A flat stretch of β-sheet poses a mixed chemical problem for a binder. On the YwqK family antitoxin from an Ignavibacteria bacterium, the strands at this site displayed tyrosines alongside lysine and arginine, with polar loops around the edge. Rings had to be covered without stranding the charges and hydrogen-bonding groups between them.

Target sequence: MNDQLHRENGPAVELTDGHKKWYLNGKLHRGDGPAVEYVNGSKHWYLNGIRHREDGPAIEYGNGDRLWYLNGELHREDGPAKERANGNKYWYLNGNEIEYDPATWDHRVQESHVENIMND

Starting nanobody: QVQLQESGGGLVQPGGSLRLSCAASGSIDDEASLGWYRQVPGKERELVATILGEGDTDFADSARGRFTISRGNAKNTVYLQMNNLKPEDTAVYYCWSLSDGGIAVETWGQGTQVTVSS

Co-folded model of the target and the binder:
Amino acid sequence: MNDQLHRENGPAVELTDGHKKWYLNGKLHRGDGPAVEYVNGSKHWYLNGIRHREDGPAIEYGNGDRLWYLNGELHREDGPAKERANGNKYWYLNGNEIEYDPATWDHRVQESHVENIMND
Amino acid sequence: QVQLQESGGGLVQPGGSLRLSCAASGSIDDEASLGWYRQVPGKERELVATILGEGDTDFADSARGRFTISRGNAKNTVYLQMNNLKPEDTAVYYCWSLSDGGIAVETWGQGTQVTVSS
């Protein structure tokens, strides 16, 4: 096993042929971009070992699939949290798949905010 | 935690083929990455191929065009088909996964020796 490097905002480990991983304290981590960049262009965002991205999909596959995660859970409020390259779309809030209904979606989003506050 | 078990290594003549298999135990996330790295003694472990998500693939330049990677139907097995093998492909091949149930965990197999006689 290769020794881990501790870096913020730069490659902590670079693999041959351009595959890149960023680590902080032994966990995948990068604050200003994807923490794993594959040669085929796939990009995966992690903070402290946890899939997370607030301003876009936390997984961008080279084949065009896109998945949104917050704090390790599939989650997206302004659209589907999974967008497959074949056009299939799936909505999630806090890791739970929701059957999408435009008439009720905003209410489901508000419920997810209240539920989080009460559980904190 | 995922545990990985490789099989299929061995001795082969130049130009020959081998198929490596890796079985993952435990629950594998659908978005897990699985793949193969290799290591020649005295050198760093290097990427060979990965398979991501629903079949997005990634290859090192040394493998592209000669090797293919695939997942089994249950998504807990990954295969590396190696064709037109060369002496430079001699190495220990390690199965690798990056999976999580919320926290990313890298897992490595114990390795399987591939030897291509010159």
């Amino acid at each position: 096993m290769n020794d881990q490097l501790h870096r913020e905002n730069g490659p902590a480990v670079e693999l041959t042929d351009g595959h890149k991983k960023w680590y902080l304290n032994g966990k995948l981590h990068r604050g200003d971009g994807p923490a794993v960049e594959y040669v085929n262009g796939s990009k995966h965002w992690y903070l402290n070992g946890i899939r997370h991205r607030e301003d876009g999909p936390a997984i961008e596959y080279g084949n065009g699939d896109r998945l949104w995660y917050l704090n390790g859970e599939l989650h997206r409020e302004d659209g589907p949290a999974k967008e497959r390259a074949n056009g299939n779309k799936y909505w999630y809030l806090n890791g739970n798949e929701i059957e999408y209904d435009p008439a009720t979606w905003d209410h489901r989003v508000q419920e997810s905010h209240v539920e989080n506050i009460m559980n904190d | 935690q995922v545990q990985l078990q490789e099989s299929g290594g061995g001795l082969v003549q130049p130009g020959g083929s081998l198929r490596l298999s890796c079985a993952a135990s435990g629950s594998i996330d659908d978005e897990a990455s699985l793949g193969w790295y290799r290591q020649v003694p005295g050198k760093e472990r290097e990427l060979v191929a990965t398979i991501l998500g629903e079949g997005d693939t990634d290859f090192a330049d040394s493998a592209r065009g000669r090797f293919t990677i695939s997942r089994g139907n249950a998504k807990n097995t990954v295969y590396l088909q190696m064709n037109n093998l060369k002496p430079e492909d001699t190495a220990v091949y390690y199965c690798w996964s990056l999976s999580d149930g919320g926290i990313a965990v890298e897992t490595w197999g114990q390795g399987t020796q591939v030897t291509v006689s010159s």

Numbering is sequential along each chain and follows no antibody scheme. Each design was compared with the parent, the best nanobody up to that point, and all mutations were in the nanobody. However plausible they look, the structures and binding effects here were computed, never measured.

## Design 1: Glu31 and Ala104

Glu31 to Val in CDR1, with Ala104 to Ser in CDR3, was predicted to weaken binding greatly. Glu31 had formed a salt bridge with the target's Arg84 and a side-chain hydrogen bond to Tyr61, neither of which valine can make. Ala104 had rested on the target's Tyr46. No reliable complex emerged, and either mutation could have been responsible.

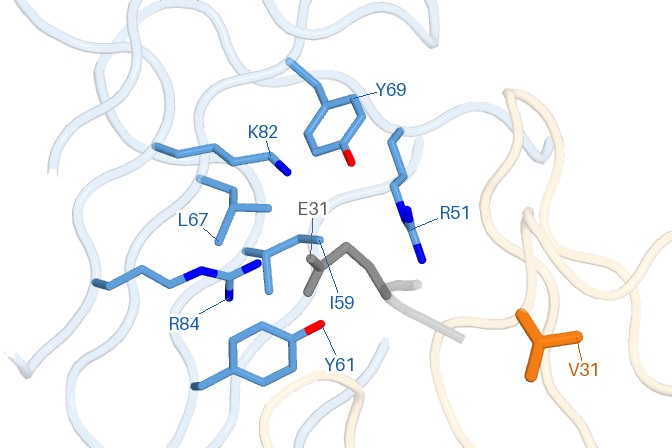
Glu31 to Val, overlaid on the parent's pose near the target's Tyr61 and Arg84, with the old side chain gray, the new one orange and target residues blue. Each close-up shows one of several predicted models, with close polar atoms joined by dashes; the discussion ignores those that don't recur across predictions.

## Design 2: Ala104

Ala104 to Leu alone was predicted to be very harmful. The alanine had touched the target's Tyr46 while its backbone hydrogen-bonded to that of Gly49. Such a close approach probably left little room for leucine, though the variant's placement was too uncertain to show a clash.

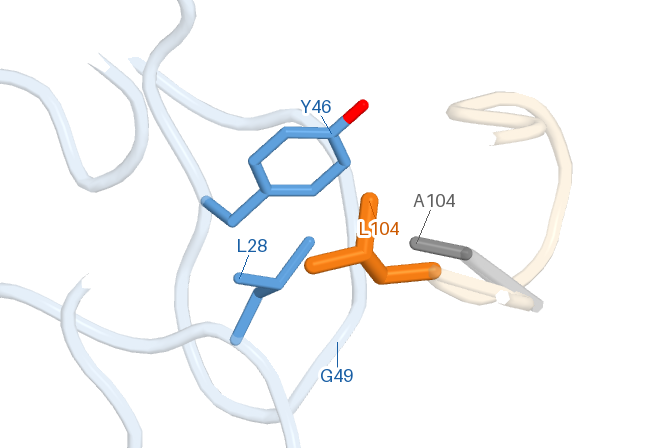
Ala104 to Leu, overlaid on the parent's pose beside the target's Tyr46 and Gly49.

## Design 3: Leu52

With Leu52 to Asn in CDR2, the nanobody was predicted to bind far worse. Leucine had lain against the target's Tyr38 and Tyr61. The model could not dock the variant convincingly, perhaps because a short polar amide covers aromatic rings poorly.

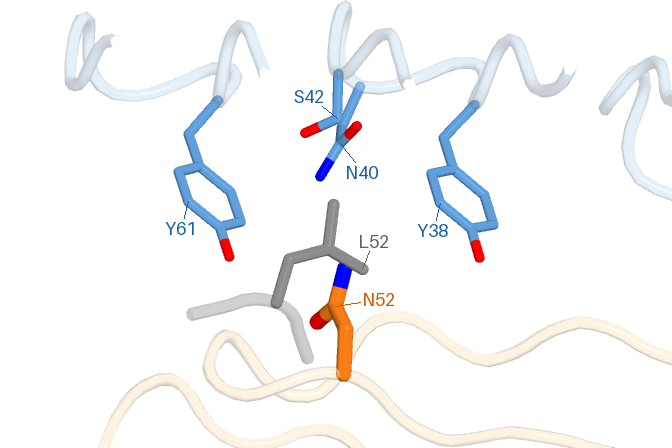
Leu52 to Asn near the target's Tyr38 and Tyr61.

## Design 4: Leu52, Asp58 and Asp100

Combining Leu52 to Met, Asp58 to Asn and Asp100 to Lys was computed to be highly unfavorable. In CDR2, Asp58 had hydrogen-bonded to the backbone of the target's Val39 and Asn40. In CDR3, Asp100 had paired with the target's Arg51, which lysine would be expected to repel. With three mutations and no dependable structure, that remained only a suspicion.

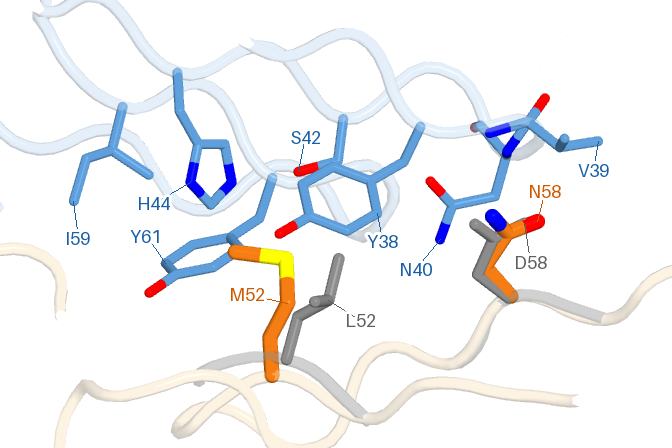
Leu52 to Met and Asp58 to Asn, overlaid on the parent's pose near the target's Tyr38, Val39, Asn40 and Tyr61.

## Design 5: Asp100

Asp100 to Ser was predicted to diminish binding. This single mutation removed the charge that had paired with the target's Arg51 and left the binding geometry uncertain, suggesting that the salt bridge helped hold CDR3 in place.

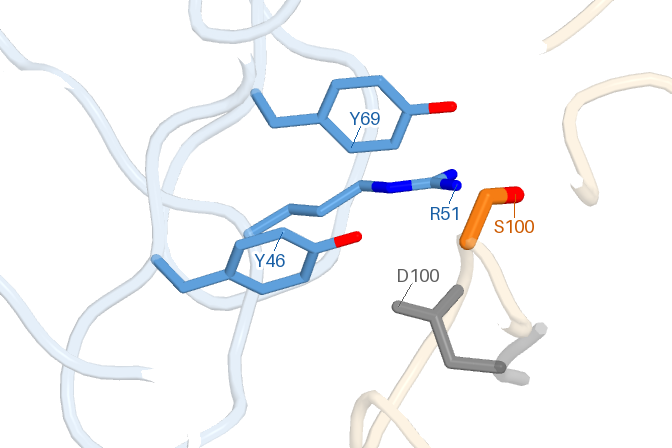
Asp100 to Ser, overlaid on the parent's pose near the target's Arg51.

## Design 6: Asp100 and Ile103

Asp100 to Trp plus Ile103 to Thr was predicted to weaken binding sharply. A bulky neutral ring replaced the partner of the target's Arg51, while Ile103 had only grazed the target's Gly49 and Ile50. No trustworthy arrangement was found, and the two effects could not be separated.

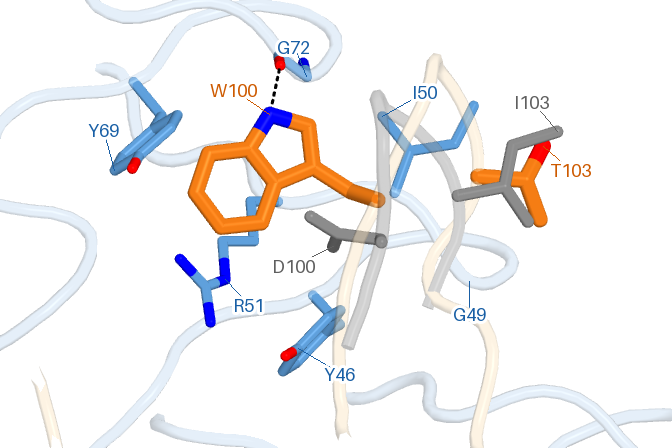
Asp100 to Trp and Ile103 to Thr beside the target's Gly49, Ile50 and Arg51.

## Design 7: Asp100 and Ile103 again

Pairing Asp100 to Tyr with Ile103 to His was predicted to be harmful. Tyrosine can stack against arginine, but it lacks the charge that had engaged the target's Arg51. The complex was too poorly defined to reveal what either new ring did.

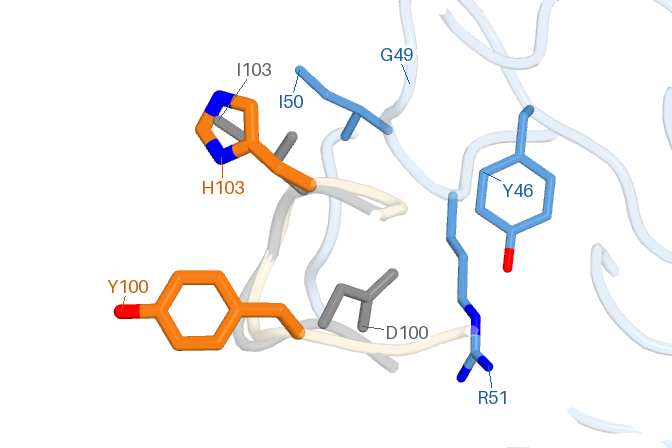
Asp100 to Tyr and Ile103 to His near the target's Tyr46, Ile50 and Arg51.

## Design 8: Leu98

The design carrying Leu98 to Phe in CDR3 was predicted to bind worse. Leu98 had made a hydrophobic contact with the target's Leu28. Phenylalanine is hydrophobic too, so size or shape was the likelier problem, although no clear docking supported this.

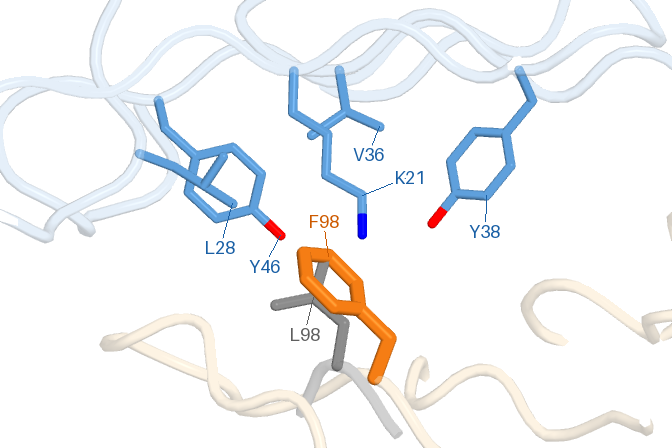
Leu98 to Phe among the target's Leu28, Val36 and Tyr46.

## Design 9: Glu31, Asp56 and Phe59

Glu31 to Lys, Asp56 to Glu and Phe59 to Pro together were computed to be strongly unfavorable. Lysine reversed the charge facing the target's Arg84. In CDR2, Asp56 had hydrogen-bonded to the target's Asn40, Gly62 and Asn63, while Phe59 had merely brushed Val39. Repulsion or a backbone distorted by proline could explain why no settled complex appeared.

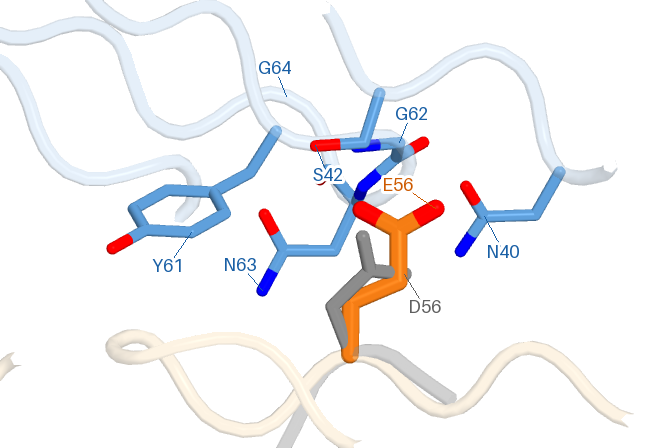
Asp56 to Glu, overlaid on the parent's pose near the target's Asn40, Gly62 and Asn63.

## Design 10: Ser33 and Glu106

Ser33 to Ile in CDR1, with Glu106 to Met in CDR3, was predicted to diminish binding severely. Ser33 had hydrogen-bonded to the target's Tyr38, and Glu106 had engaged Lys21 by a salt bridge and Tyr23 by a hydrogen bond. Greasy side chains could not stand in for these bonds, which may be why the model found no convincing fit.

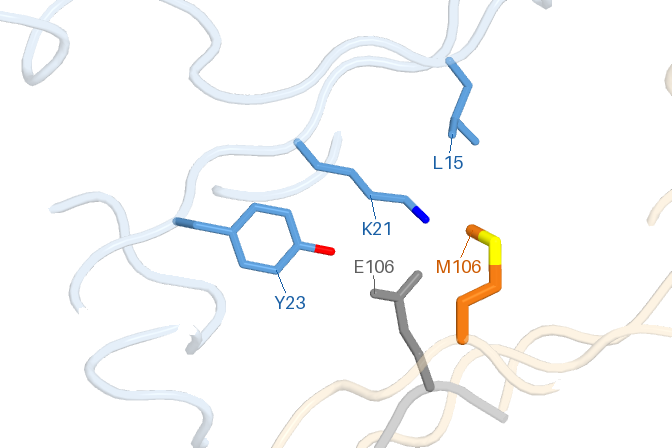
Glu106 to Met beside the target's Lys21 and Tyr23.

## Design 11: Asp56 and Asp58

Asp56 to Glu with Asp58 to Thr was predicted to strengthen binding. Glu56 kept the hydrogen bond to the target's Asn40, and Thr58 leaned on the same residue, but both lost their bonds to the target backbone. Elsewhere, the nanobody's Glu31 and Ser33 gained packing against the target's Ile59 and Tyr38, while its Asp29 and Glu54 lost salt bridges. These mixed changes did not readily explain the gain. This design became the parent.

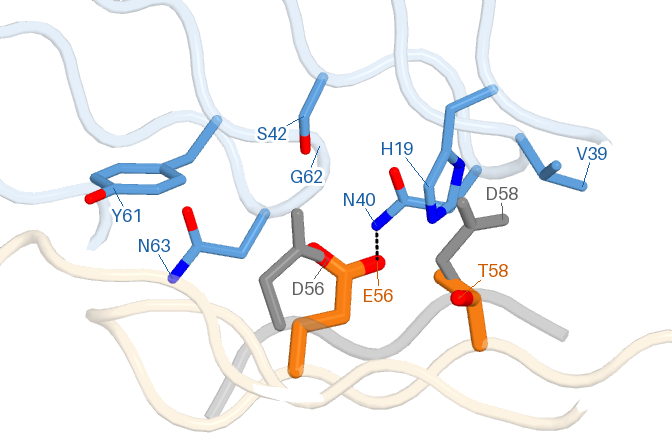
Asp56 to Glu and Asp58 to Thr near the target's Val39, Asn40 and Gly62.

## Design 12: Leu52 and Leu98

Leu52 to Pro and Leu98 to Tyr were jointly predicted to be very harmful. The first leucine had covered the target's Tyr38 and Tyr61, and the second had met Leu28. Proline may have bent CDR2 or tyrosine crowded CDR3, but the unresolved complex could not tell which.

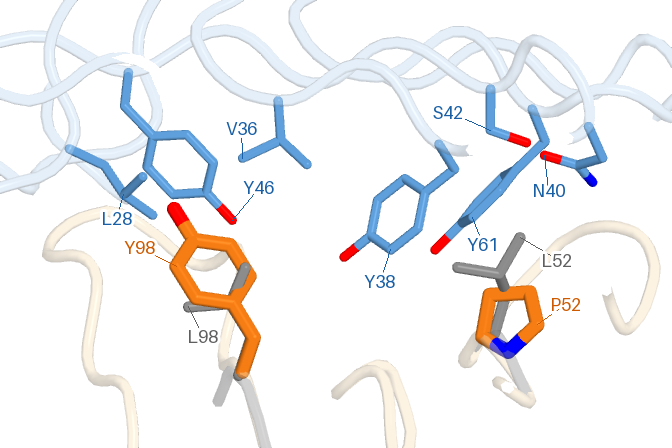
Leu52 to Pro and Leu98 to Tyr, overlaid on the parent's pose near the target's Leu28, Tyr38 and Tyr61.

## Design 13: Ser33 and Ile103

With Ser33 to Arg and Ile103 to Leu, the nanobody was predicted to bind much worse. Serine had sat against the target's Tyr38 and hydrogen-bonded to it, whereas Ile103 had made only glancing contact. The long, charged arginine seemed the likelier cause, though no credible structure was available to check.

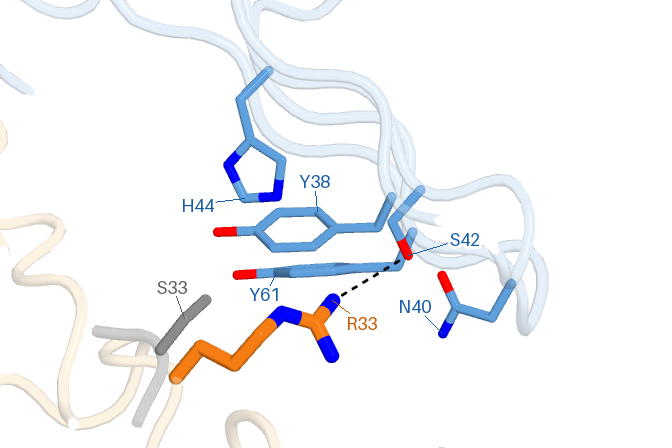
Ser33 to Arg near the target's Tyr38 and His44.

## Design 14: Gly53, Glu54 and Asp100

Gly53 to Ser and Glu54 to Tyr in CDR2, with Asp100 to Ala, were computed to be unfavorable. Ser53 stayed marginal, while Tyr54 kept contact with the target's Tyr61 and Asn63 and added a hydrogen bond to the Gly62 backbone. The salt bridge to the target's Arg51 gave way to hydrogen bonds from the CDR3 backbone, and the nanobody's Glu31 lost its contacts with Ile59, Tyr61 and Leu67. The new bonds apparently did not cover those losses.

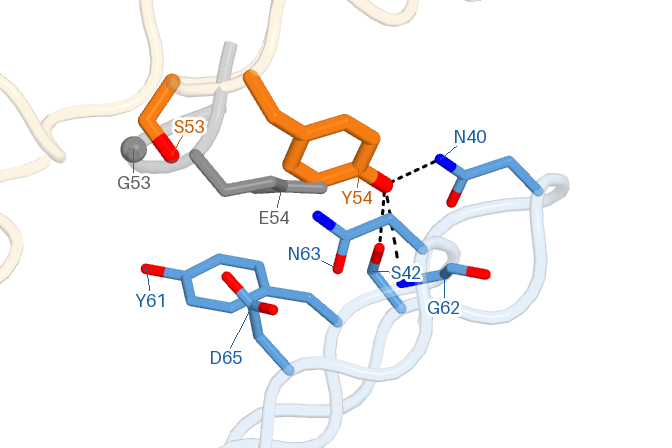
Gly53 to Ser and Glu54 to Tyr beside the target's Tyr61, Gly62 and Asn63.

## Design 15: Leu98, Gly102 and Glu106

Three CDR3 mutations, Leu98 to Phe, Gly102 to Pro and Glu106 to Gln, were predicted to weaken binding drastically. Phenylalanine had already been unfavorable alone. Glutamine also removed the charge paired with the target's Lys21, and proline restricted a loop position that had scarcely reached the target. The model gave no firm placement.

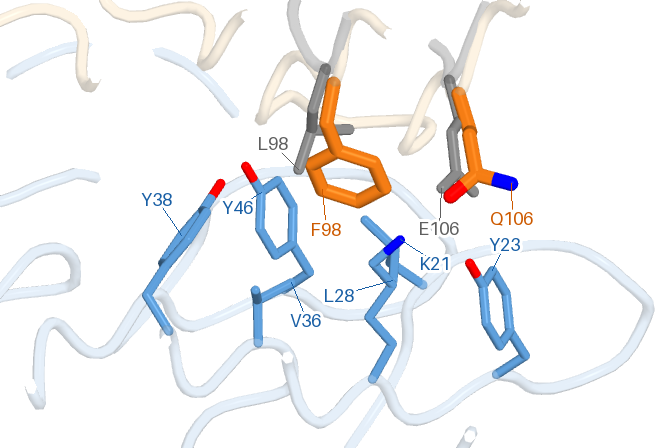
Leu98 to Phe and Glu106 to Gln, overlaid on the parent's pose near the target's Lys21, Tyr23 and Leu28.

## Design 16: Ser33, Thr50 and Thr58

Ser33 to Thr, Thr50 to Gly and Thr58 to His were predicted to be highly harmful in combination. In CDR2, Thr50 had hydrogen-bonded to the target's His19 and touched Tyr38, but glycine held no lasting contact. His58 reached the target's Tyr38 as well as Asn40, while Thr33 lacked serine's hydrogen bond to Tyr38. The fit around that ring appeared to have loosened.

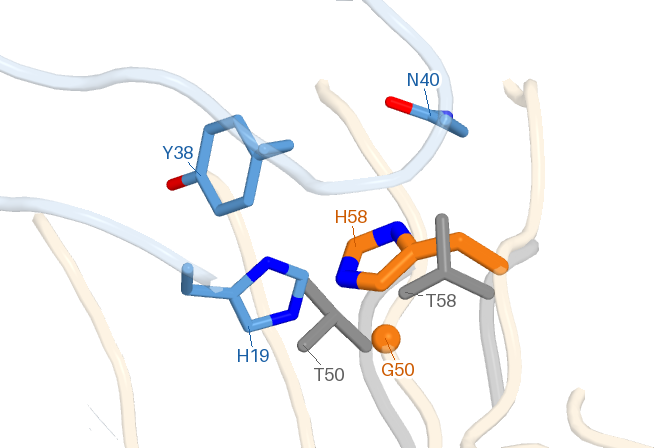
Thr50 to Gly and Thr58 to His around the target's His19, Tyr38 and Asn40.

## Design 17: Glu54

Glu54 to Asn was predicted to boost binding. Glutamate had simply rested against the target's Tyr61 and Asn63. Asparagine kept the Tyr61 contact and hydrogen-bonded to Asn63 and Asp65, probably because an amide can donate hydrogen bonds where a carboxylate would face a like charge. The gain came despite the nanobody's Glu106 nearing the target's Glu14, and this design took over as parent.

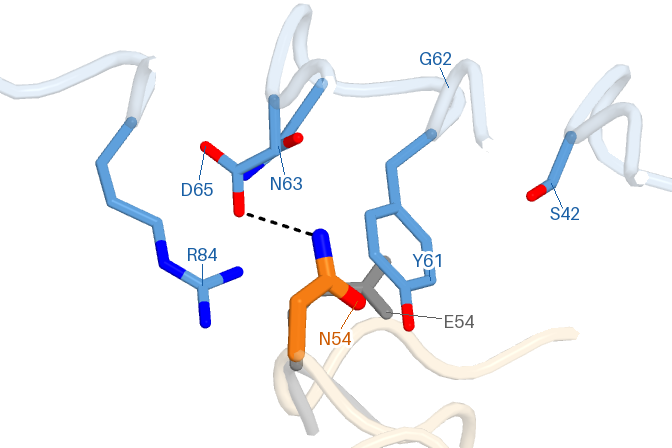
Glu54 to Asn beside the target's Tyr61, Asn63 and Asp65.

## Design 18: Ser33, Leu52 and Thr58

The design with Ser33 to Thr, Leu52 to Tyr and Thr58 to Ser was predicted to bind better. Tyr52 retained leucine's contacts with the target's Tyr38 and Tyr61 and extended to Asn40. Thr33 preserved the hydrogen bond to Tyr38 this time, and Ser58 remained peripheral. The nanobody's Thr50 traded packing on the target's Tyr38 for His19, which its Trp96 also reached. Broader coverage may have helped, but no mutation was isolated, and all three were carried forward.

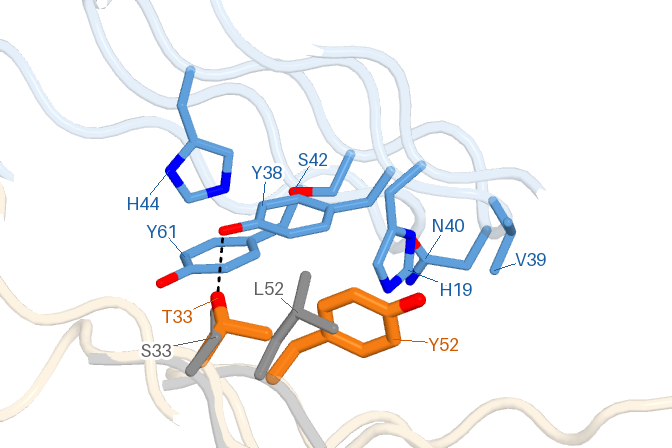
Leu52 to Tyr and Ser33 to Thr near the target's Tyr38, Asn40 and Tyr61.

## Design 19: Ser58

Ser58 to Met was predicted to diminish binding greatly. Methionine pressed against the target's Val39 and Asn40, which serine had only skimmed. However, the nanobody's framework Leu47 lost Val39, and its Thr50 lost both packing and a hydrogen bond with the target's His19. The longer side chain seemed to gain contact at its neighbors' expense.

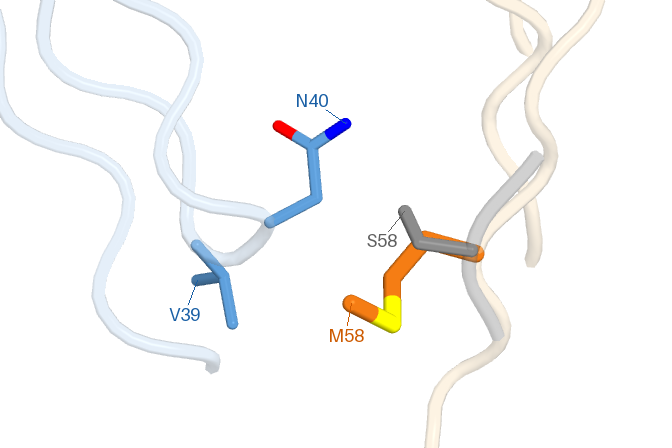
Ser58 to Met beside the target's Val39 and Asn40.

## What this target wants

Design 18 was the best overall and was predicted to bind far better than the start. It carried Ser33 to Thr, Leu52 to Tyr, Glu54 to Asn, Asp56 to Glu and Asp58 to Ser.

Final nanobody: QVQLQESGGGLVQPGGSLRLSCAASGSIDDEATLGWYRQVPGKERELVATIYGNGETSFADSARGRFTISRGNAKNTVYLQMNNLKPEDTAVYYCWSLSDGGIAVETWGQGTQVTVSS

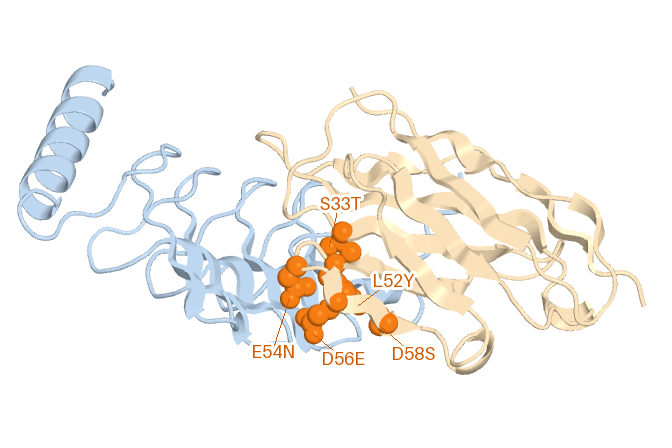
The whole final complex, with the target pale blue, the nanobody pale orange and side chains that differ from the start as orange spheres.

The predictions favored a hydrophobic or aromatic side chain at nanobody position 52, across the target's Tyr38 and Tyr61, with a small hydroxyl at 33 bonding to Tyr38. Nearby, they favored Thr50 against the target's His19, an amide at 54 facing Asn63 and Asp65, and Glu56 at the Gly62–Asn63 backbone.

Around this center, the best model kept three nanobody acids paired with target bases: Glu31 with Arg84, Asp100 with Arg51 and Glu106 with Lys21. Only Asp100 was tested alone, but every design that replaced one of them was predicted to bind worse.

The predictions also favored modest side chains: serine or threonine at 58, leucine at 98 against the target's Leu28, and alanine at 104 against its Tyr46. They argued against extra bulk at those positions, a short polar residue at 52, and neutralizing or reversing the three paired acids.